The binder covered a patch of a bacterial TfoX family protein where exposed methionines and aromatic side chains lay among loops, bordered by lysines and arginines.

Target sequence: MPLAAFNEKHKETLDEMLLPIPGVKAGKMFGLPGYYVDGKLFACVWEDGVSLKVPPEVREELLAKRGVEPFVPMEGRPMKEWVLINRKNSRDYLKLEDAFVSAVEYVLSLPKKSPRKKIKR

Starting binder: MSFEEFIRELEEVFQELGEAGVSVEEVRARFEGLDLTPGELRDTVEWARELVRQYPDAPPERLVEMLADLVRLALEEGDPEFNAD

Predicted complex (target, then binder):
């Protein structure tokens, strides 16, 4: 599947669902539509699906659903805290609002990463 | 691997995608500020080869953007496979 493609209807639906949440901002990741809170990516519109960063217990629940698989943007390197949720009908993501809220809460709960050694100047 | 060797290696990798290749200026803009170690530079070239293999129809600039984003995420999350060197 070409990397350049993403589902515009999925983006429209996620904009409707996620941008009203305080602190959520649209941006880009991998050159595709992405969603951030507190500067941290939690969702990306990816090809025919939506990827989502979630805690392990939510990830297990989502993976048991139809059309949900590990998120593997680069072969051989699955993203351990992420899933890819494939849906043909973009409105079906509205039925998964609780998972998206969990993703927002999850990334807000993460400690700020230790700065990589930064050299002033 | 030096950063200048890294640039040359990436140019070779992305030339397989066709006529445009990658801009040296774009590679430098995306990667120089990440302060990658020589081992991380080698790992990044390996990731570039995998992206080219996996996405042969993608424009090179899209793959460079994706590569830089993957590297940045790996650095932020402390990915043991990327930092093994």
């Amino acid at each position: 599947m070409p990397l350049a493609a993403f589902n515009e209807k999925h983006k429209e639906t996620l904009d409707e669902m996620l941008l009203p949440i305080p602190g959520v901002k649209a941006g880009k990741m991998f050159g595709l539509p992405g969603y951030y809170v507190d500067g941290k990516l939690f969702a990306c519109v990816w090809e025919d699906g939506v990827s989502l960063k979630v805690p392990p217990e939510v990830r297990e629940e989502l993976l048991a659903k139809r059309g949900v698989e590990p998120f593997v943007p680069m072969e051989g390197r699955p993203m351990k805290e992420w899933v890819l949720i494939n849906r043909k009908n973009s409105r079906d993501y509205l039925k998964l609002e609780d998972a998206f809220v969990s993703a927002v809460e999850y990334v807000l709960s993460l400690p700020k990463k230790s700065p990589r050694k930064k050299i002033k100047r | 691997m030096s950063f200048e060797e890294f640039i040359r290696e990436l140019e070779e990798v992305f030339q397989e995608l066709g006529e445009a290749g990658v801009s040296v200026e774009e590679v430098r803009a995306r990667f120089e500020g990440l302060d990658l170690t020589p081992g991380e530079l080698r790992d990044t070239v390996e990731w570039a080869r995998e992206l080219v293999r996996q996405y042969p129809d993608a424009p090179p600039e899209r793959l460079v953007e994706m590569l830089a984003d993957l590297v940045r995420l790996a650095l932020e999350e402390g990915d043991p496979e990327f930092n093994a060197d």

At the outset, binder helix 3 lay against target Met74 and Arg77, and helix 4 covered target Leu3, Met29 and Phe30. All structures and outcomes here were computed, and none was confirmed by experiment. Each step made substitutions in the binder's parent sequence, the best design up to that point.

## Step 1: W47L/Q54L

With W47L/Q54L, the binder was predicted to bind less avidly. In helix 3, Leu47 still touched target Met74 and Arg77, as the tryptophan had. Leu54 kept Met74 but, lacking an amide, lost the glutamine's hydrogen bonds to the target backbone at Pro73 and Glu75. That may have been the cost, although neither substitution was tried alone.

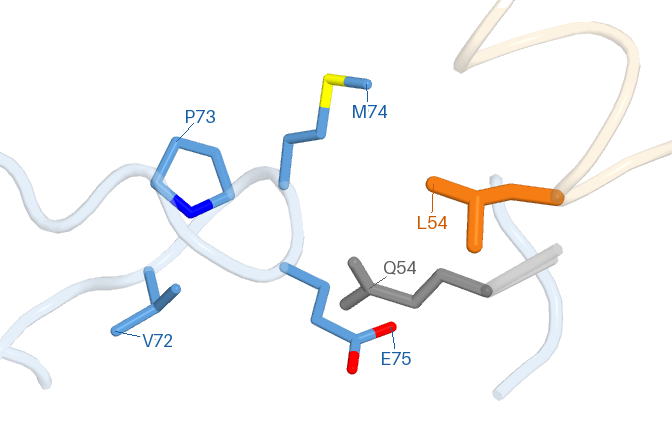
Q54L beside target Pro73, Met74 and Glu75, with the old side chain gray, the new one orange and target residues blue. Only one of the repeated predictions is pictured each time, with dashes for its possible hydrogen bonds; some don't hold up in repeat predictions, and the text doesn't count them.

## Step 2: L51N/D69L

The predicted effect of L51N/D69L on affinity was strongly detrimental. The binder could no longer be placed reliably, so its new contacts were unknown. In the parent sequence, Leu51 had rested against target Met74, while Asp69 in helix 4 touched target Met29 and hydrogen-bonded to the Phe30 backbone. Making a greasy contact polar, or a polar one greasy, could each have done the damage.

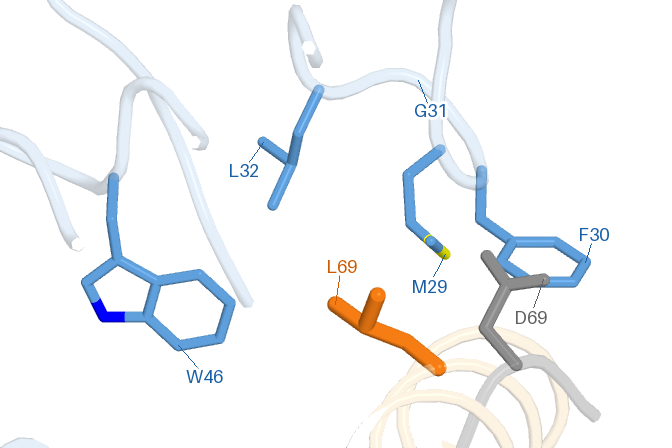
D69L near target Met29, Phe30 and Gly31.

## Step 3: Y55Q/D69E

Y55Q/D69E was likely a major setback for modelled binding. Again no trustworthy placement emerged. Binder loop residue Tyr55 had touched target Leu3 and hydrogen-bonded to the Pro73 backbone. Glu69 kept the aspartate's charge but may have been too long for the bond to target Phe30. Both replacements of Asp69 had come with a second substitution, so its importance was only suggested.

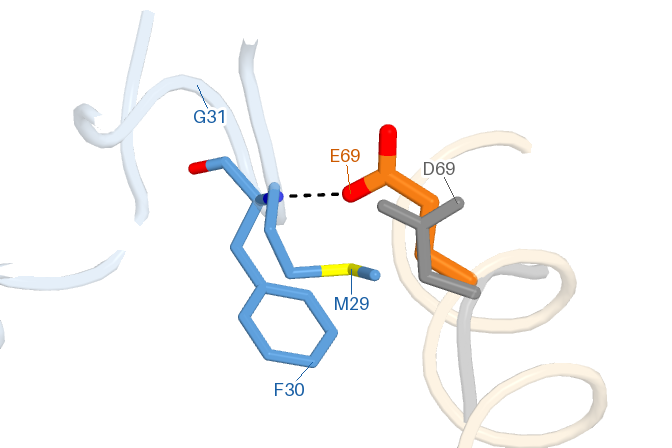
D69E near target Met29, Phe30 and Gly31.

## Step 4: L41A/M66Y

With L41A/M66Y, the binder was expected to bind more avidly, and this became the parent sequence. In helix 4, Tyr66 kept the methionine's contacts with target Leu3, Phe30 and Trp46 and added a hydrogen bond to the Pro73 backbone, which binder Tyr55 relinquished. Ala41 in helix 3 met target Ile119, whereas Leu41 had made no lasting contact, and binder Phe3 engaged Ile119 through Arg121. The smaller side chain may have made room for the target's tail, but either substitution could have supplied the gain.

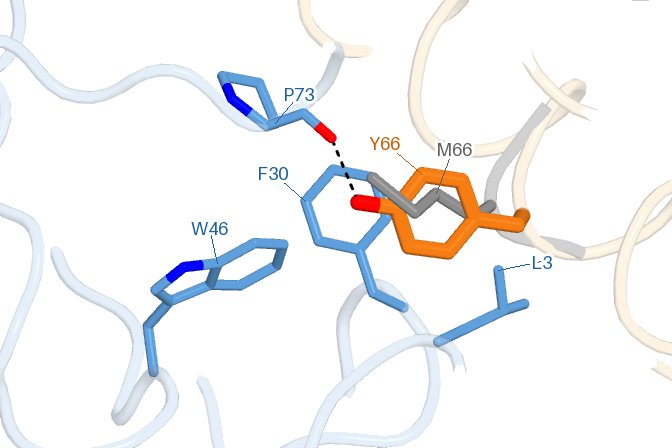
M66Y among target Leu3, Phe30, Trp46 and Pro73.

## Step 5: W47M/E77D

The computed effect of W47M/E77D on affinity was beneficial, and both were carried forward. Met47 preserved contact with target Met74 and Arg77, while binder Asp43 gained a salt bridge to that arginine. In the loop after helix 4, Asp77 kept the glutamate's hydrogen bond to the target Lys80 backbone and added one to the Glu81 backbone, despite the nearby like charge. Either change could have helped.

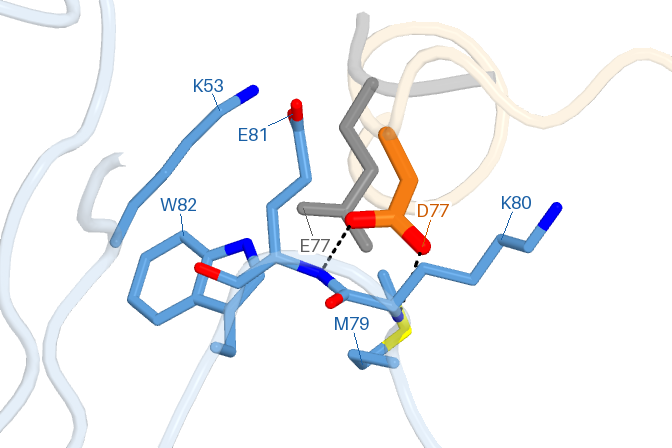
E77D beside target Met79, Lys80 and Glu81.

## Step 6: F3L/L36K

F3L/L36K was likely a large setback for predicted binding. Leu3 in binder helix 1 retained the phenylalanine's contacts with target Ile119 through Arg121, and loop residue Lys36 retained the backbone hydrogen bond to Ile119. However, binder Glu32 and Leu34 lost interactions with target Arg121. A smaller hydrophobic group, or a new positive charge beside this basic tail, may have unsettled it.

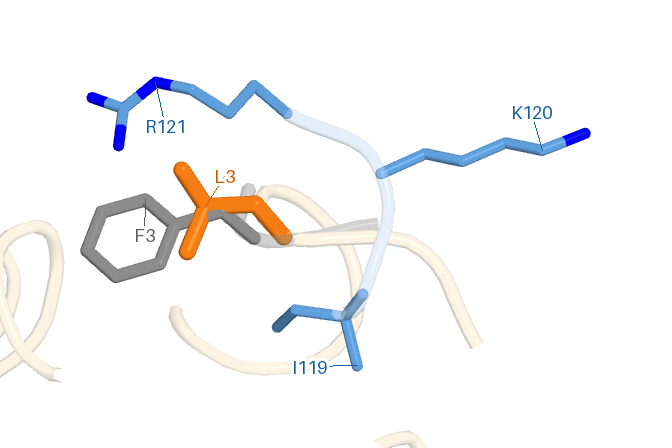
F3L beside target Ile119, Lys120 and Arg121.

## Step 7: Q54N/Y66V

With Q54N/Y66V, the binder was predicted to hold the target less tightly. Gln54 had only grazed target Glu75, and Asn54 made no persistent contact. Val66 touched target Met1 and Leu3, giving up the tyrosine's contacts with Phe30 and Trp46 and its hydrogen bond to Pro73. Valine was probably too short to span this aromatic patch.

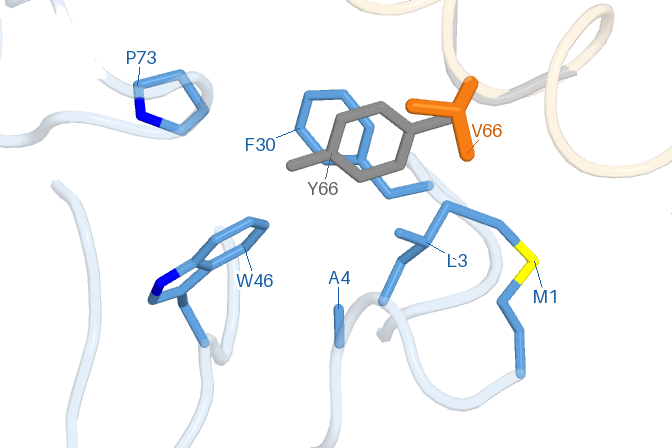
Y66V near target Met1, Leu3, Phe30, Trp46 and Pro73.

## Step 8: M47I

The expected effect of M47I on affinity was detrimental. Isoleucine still touched target Met74 and Arg77, but the salt bridge from binder Asp43 to Arg77 disappeared. A shorter, branched side chain may have accommodated that arginine less well than flexible methionine.

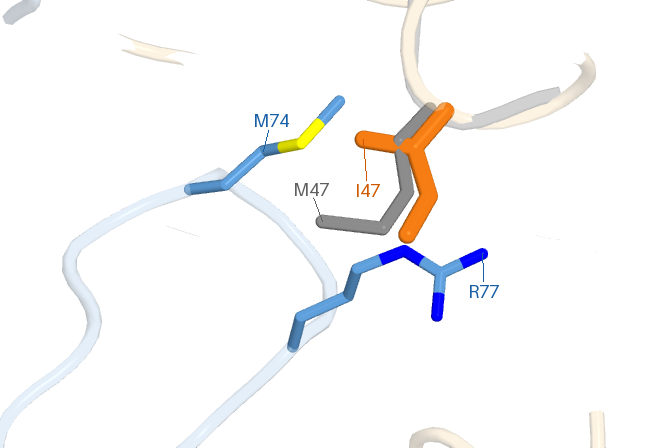
M47I against target Met74 and Arg77.

## Step 9: L73R/E76D

L73R/E76D was likely a setback in computed binding, and the binder adopted a different pose. Leu73 in helix 4 had nestled among target Phe30, Met79 and Trp82, whereas Arg73 lay against target Leu3. Asp76 lost the backbone hydrogen bond that Glu76 had made to target Lys53. A charge in the hydrophobic cluster plausibly drove the shift, though it was not tested alone.

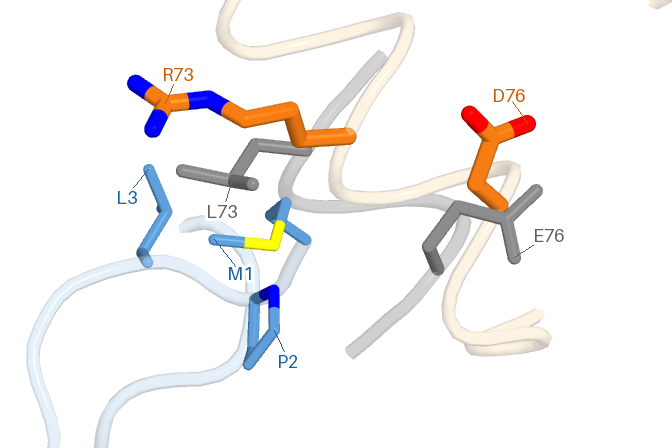
L73R/E76D near target Met1, Pro2 and Leu3, with the old binder laid onto the new pose.

## Step 10: M47R

With M47R, the binder was predicted to bind more avidly, and Arg47 entered the parent sequence. Like methionine, it lay against target Met74 and Arg77, now with two positive charges close together. The contacts did not readily explain the gain. Possibly the long, unbranched chain supplied the packing while binder Asp43, Glu46 and Glu50 offset the repulsion.

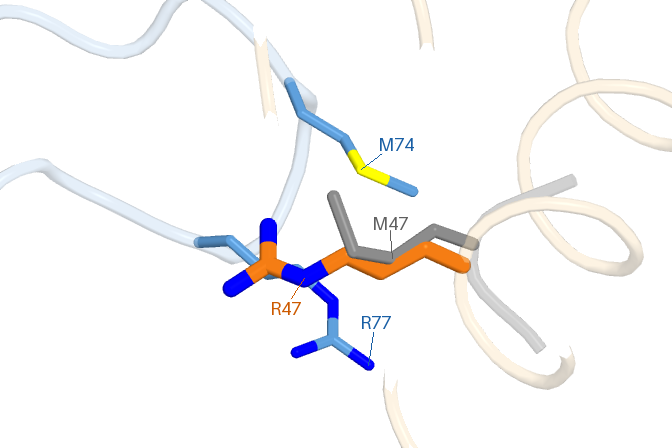
M47R against target Met74 and Arg77.

## Step 11: Y55R/Y66F

The modelled effect of Y55R/Y66F on affinity was detrimental. Arg55 hydrogen-bonded to the target Leu3 backbone, replacing the tyrosine's contacts with Met1 and Pro2. Phe66 still touched target Phe30 and Trp46 but had no hydroxyl for the Pro73 backbone. Binder Asp77 also lost its hold on target Met79 and Lys80. The missing hydroxyl may have mattered, but so may the loss of Tyr55.

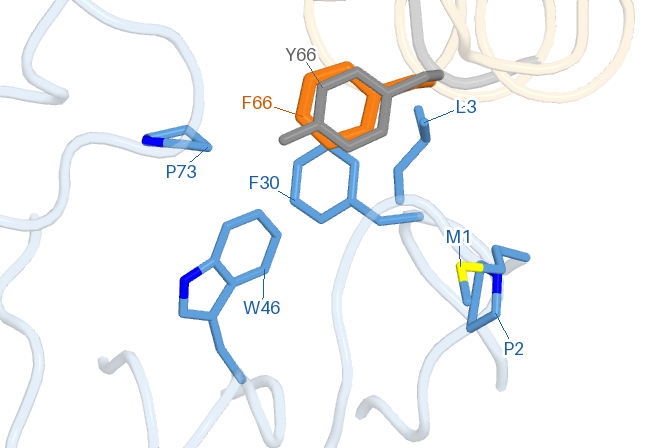
Y66F among target Leu3, Phe30, Trp46 and Pro73.

## Step 12: E32D/A74L

E32D/A74L was likely a severe setback for predicted affinity. Asp32 in helix 2 kept the glutamate's salt bridge and backbone hydrogen bond to target Arg121. Leu74 in helix 4 pressed against target Met79, which alanine had only brushed. Binder Asp77 moved from target Met79 and Lys80 toward Lys53 and Trp82, suggesting that the added bulk displaced its loop.

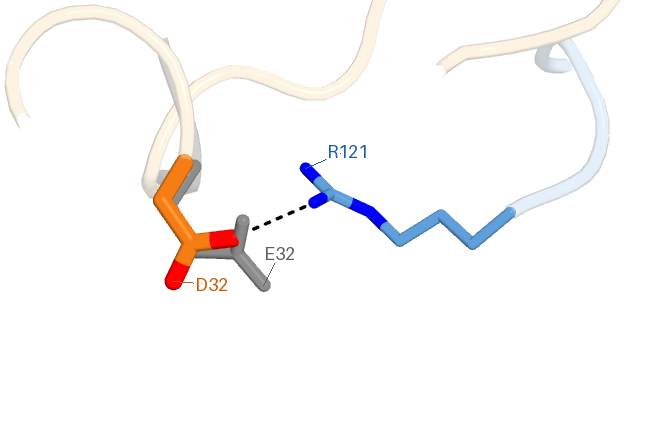
E32D beside target Arg121.

## Step 13: R47M/E81D

With R47M/E81D, the binder was expected to bind less avidly. Met47 kept target Met74 and Arg77 and removed the like-charge pairing. Binder loop residue Asp81 made only glancing contact with target Arg116, where Glu81 had made none consistently. Given step 10, the return to methionine could have accounted for the decline.

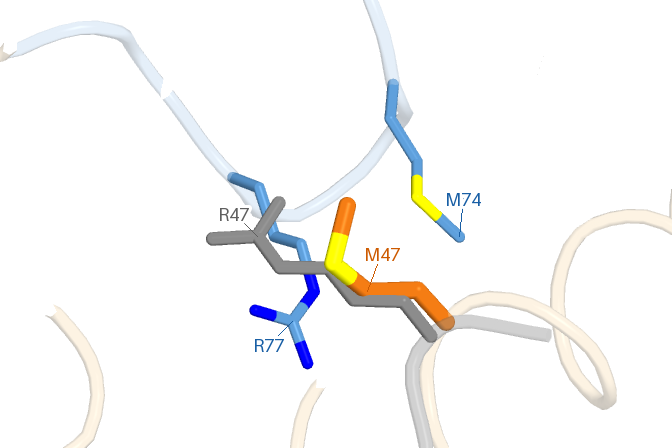
R47M against target Met74 and Arg77.

## Step 14: A74L

The predicted effect of A74L alone on affinity was detrimental. Leucine again made fuller contact with target Met79, but binder Asp77 lost that residue and binder Glu76 lost its bond to target Lys53. The extra packing apparently did not repay the rearrangement. The larger decline in step 12 implied that E32D had carried its own cost, despite keeping its contacts.

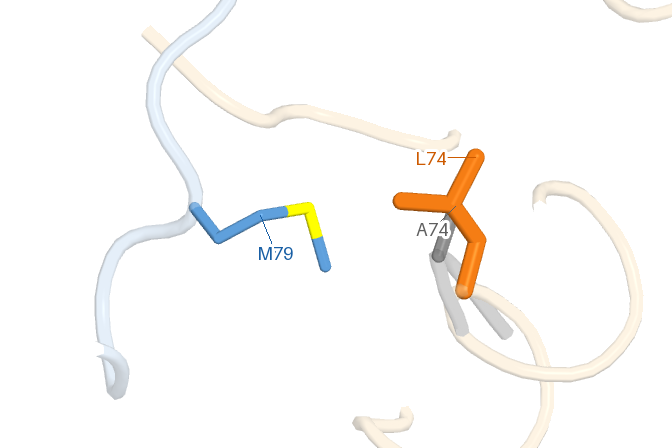
A74L against target Met79.

## Step 15: R47M/L75R

R47M/L75R was likely a large setback for modelled binding. Met47 still touched target Met74 and Arg77, and Arg75 in helix 4 kept the leucine's backbone hydrogen bond to target Lys113. However, binder Glu32, Leu34 and Asp35 all lost interactions with target Arg121. Since Met47 had been less costly elsewhere, Arg75 was the likelier cause, perhaps by repelling the basic tail.

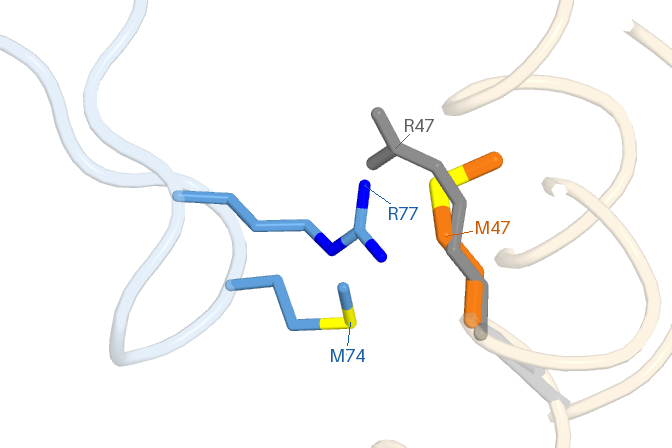
R47M beside target Met74 and Arg77.

## Step 16: Q15N/L34I

With Q15N/L34I, the binder was predicted to bind much as before, and the parent sequence was retained. Position 15 in helix 1 stayed clear of the target. Loop residue Ile34 kept the hydrogen bond to target Arg121, which used the binder's backbone and so presumably tolerated the swap. Binder Glu32 lost its own backbone bond to Arg121 without evident cost.

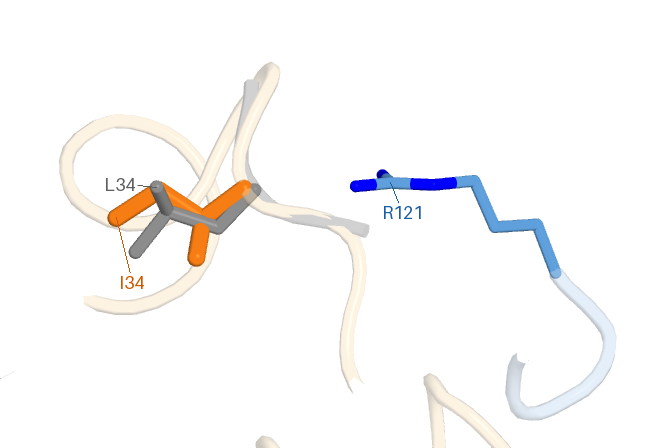
L34I beside target Arg121.

## The resulting design

The best design came from step 10 and differed from the start by L41A/W47R/M66Y/E77D. It was predicted to bind far better than the starting binder, with a confidently modelled interface.

Final binder: MSFEEFIRELEEVFQELGEAGVSVEEVRARFEGLDLTPGEARDTVERARELVRQYPDAPPERLVEYLADLVRLALEDGDPEFNAD

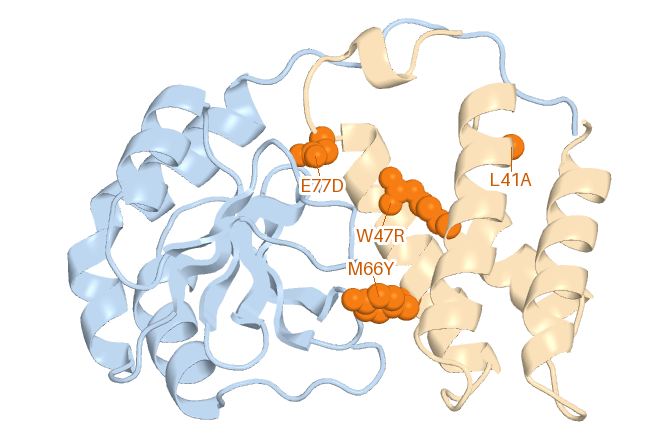
The whole final complex, with the target pale blue, the binder pale orange and side chains that differ from the start as orange spheres.

## What the predictions favored

Around target Phe30, the predictions favored Tyr66, whose ring reached Trp46 while its hydroxyl could bond to the Pro73 backbone, together with a short polar Asp69 and a hydrophobic Leu73. Binder Tyr55 covered the target's N-terminus. At target Met74 and Arg77, they favored Leu51 and a long, unbranched side chain at position 47, arginine over methionine over isoleucine, with acidic neighbors. Beside target Met79 and Lys80, the preferred binder had a small Ala74 and Asp77.

The target's basic tail was best accommodated by binder Phe3 and a small Ala41 at Ile119, with Glu32 and Asp35 at Arg121. The predictions argued against bulk at binder position 74, a short side chain at 66, charge at 73, and positive charge at 36 or 75. Only the preferences at positions 47 and 74 rested on single substitutions, and the others remained less certain.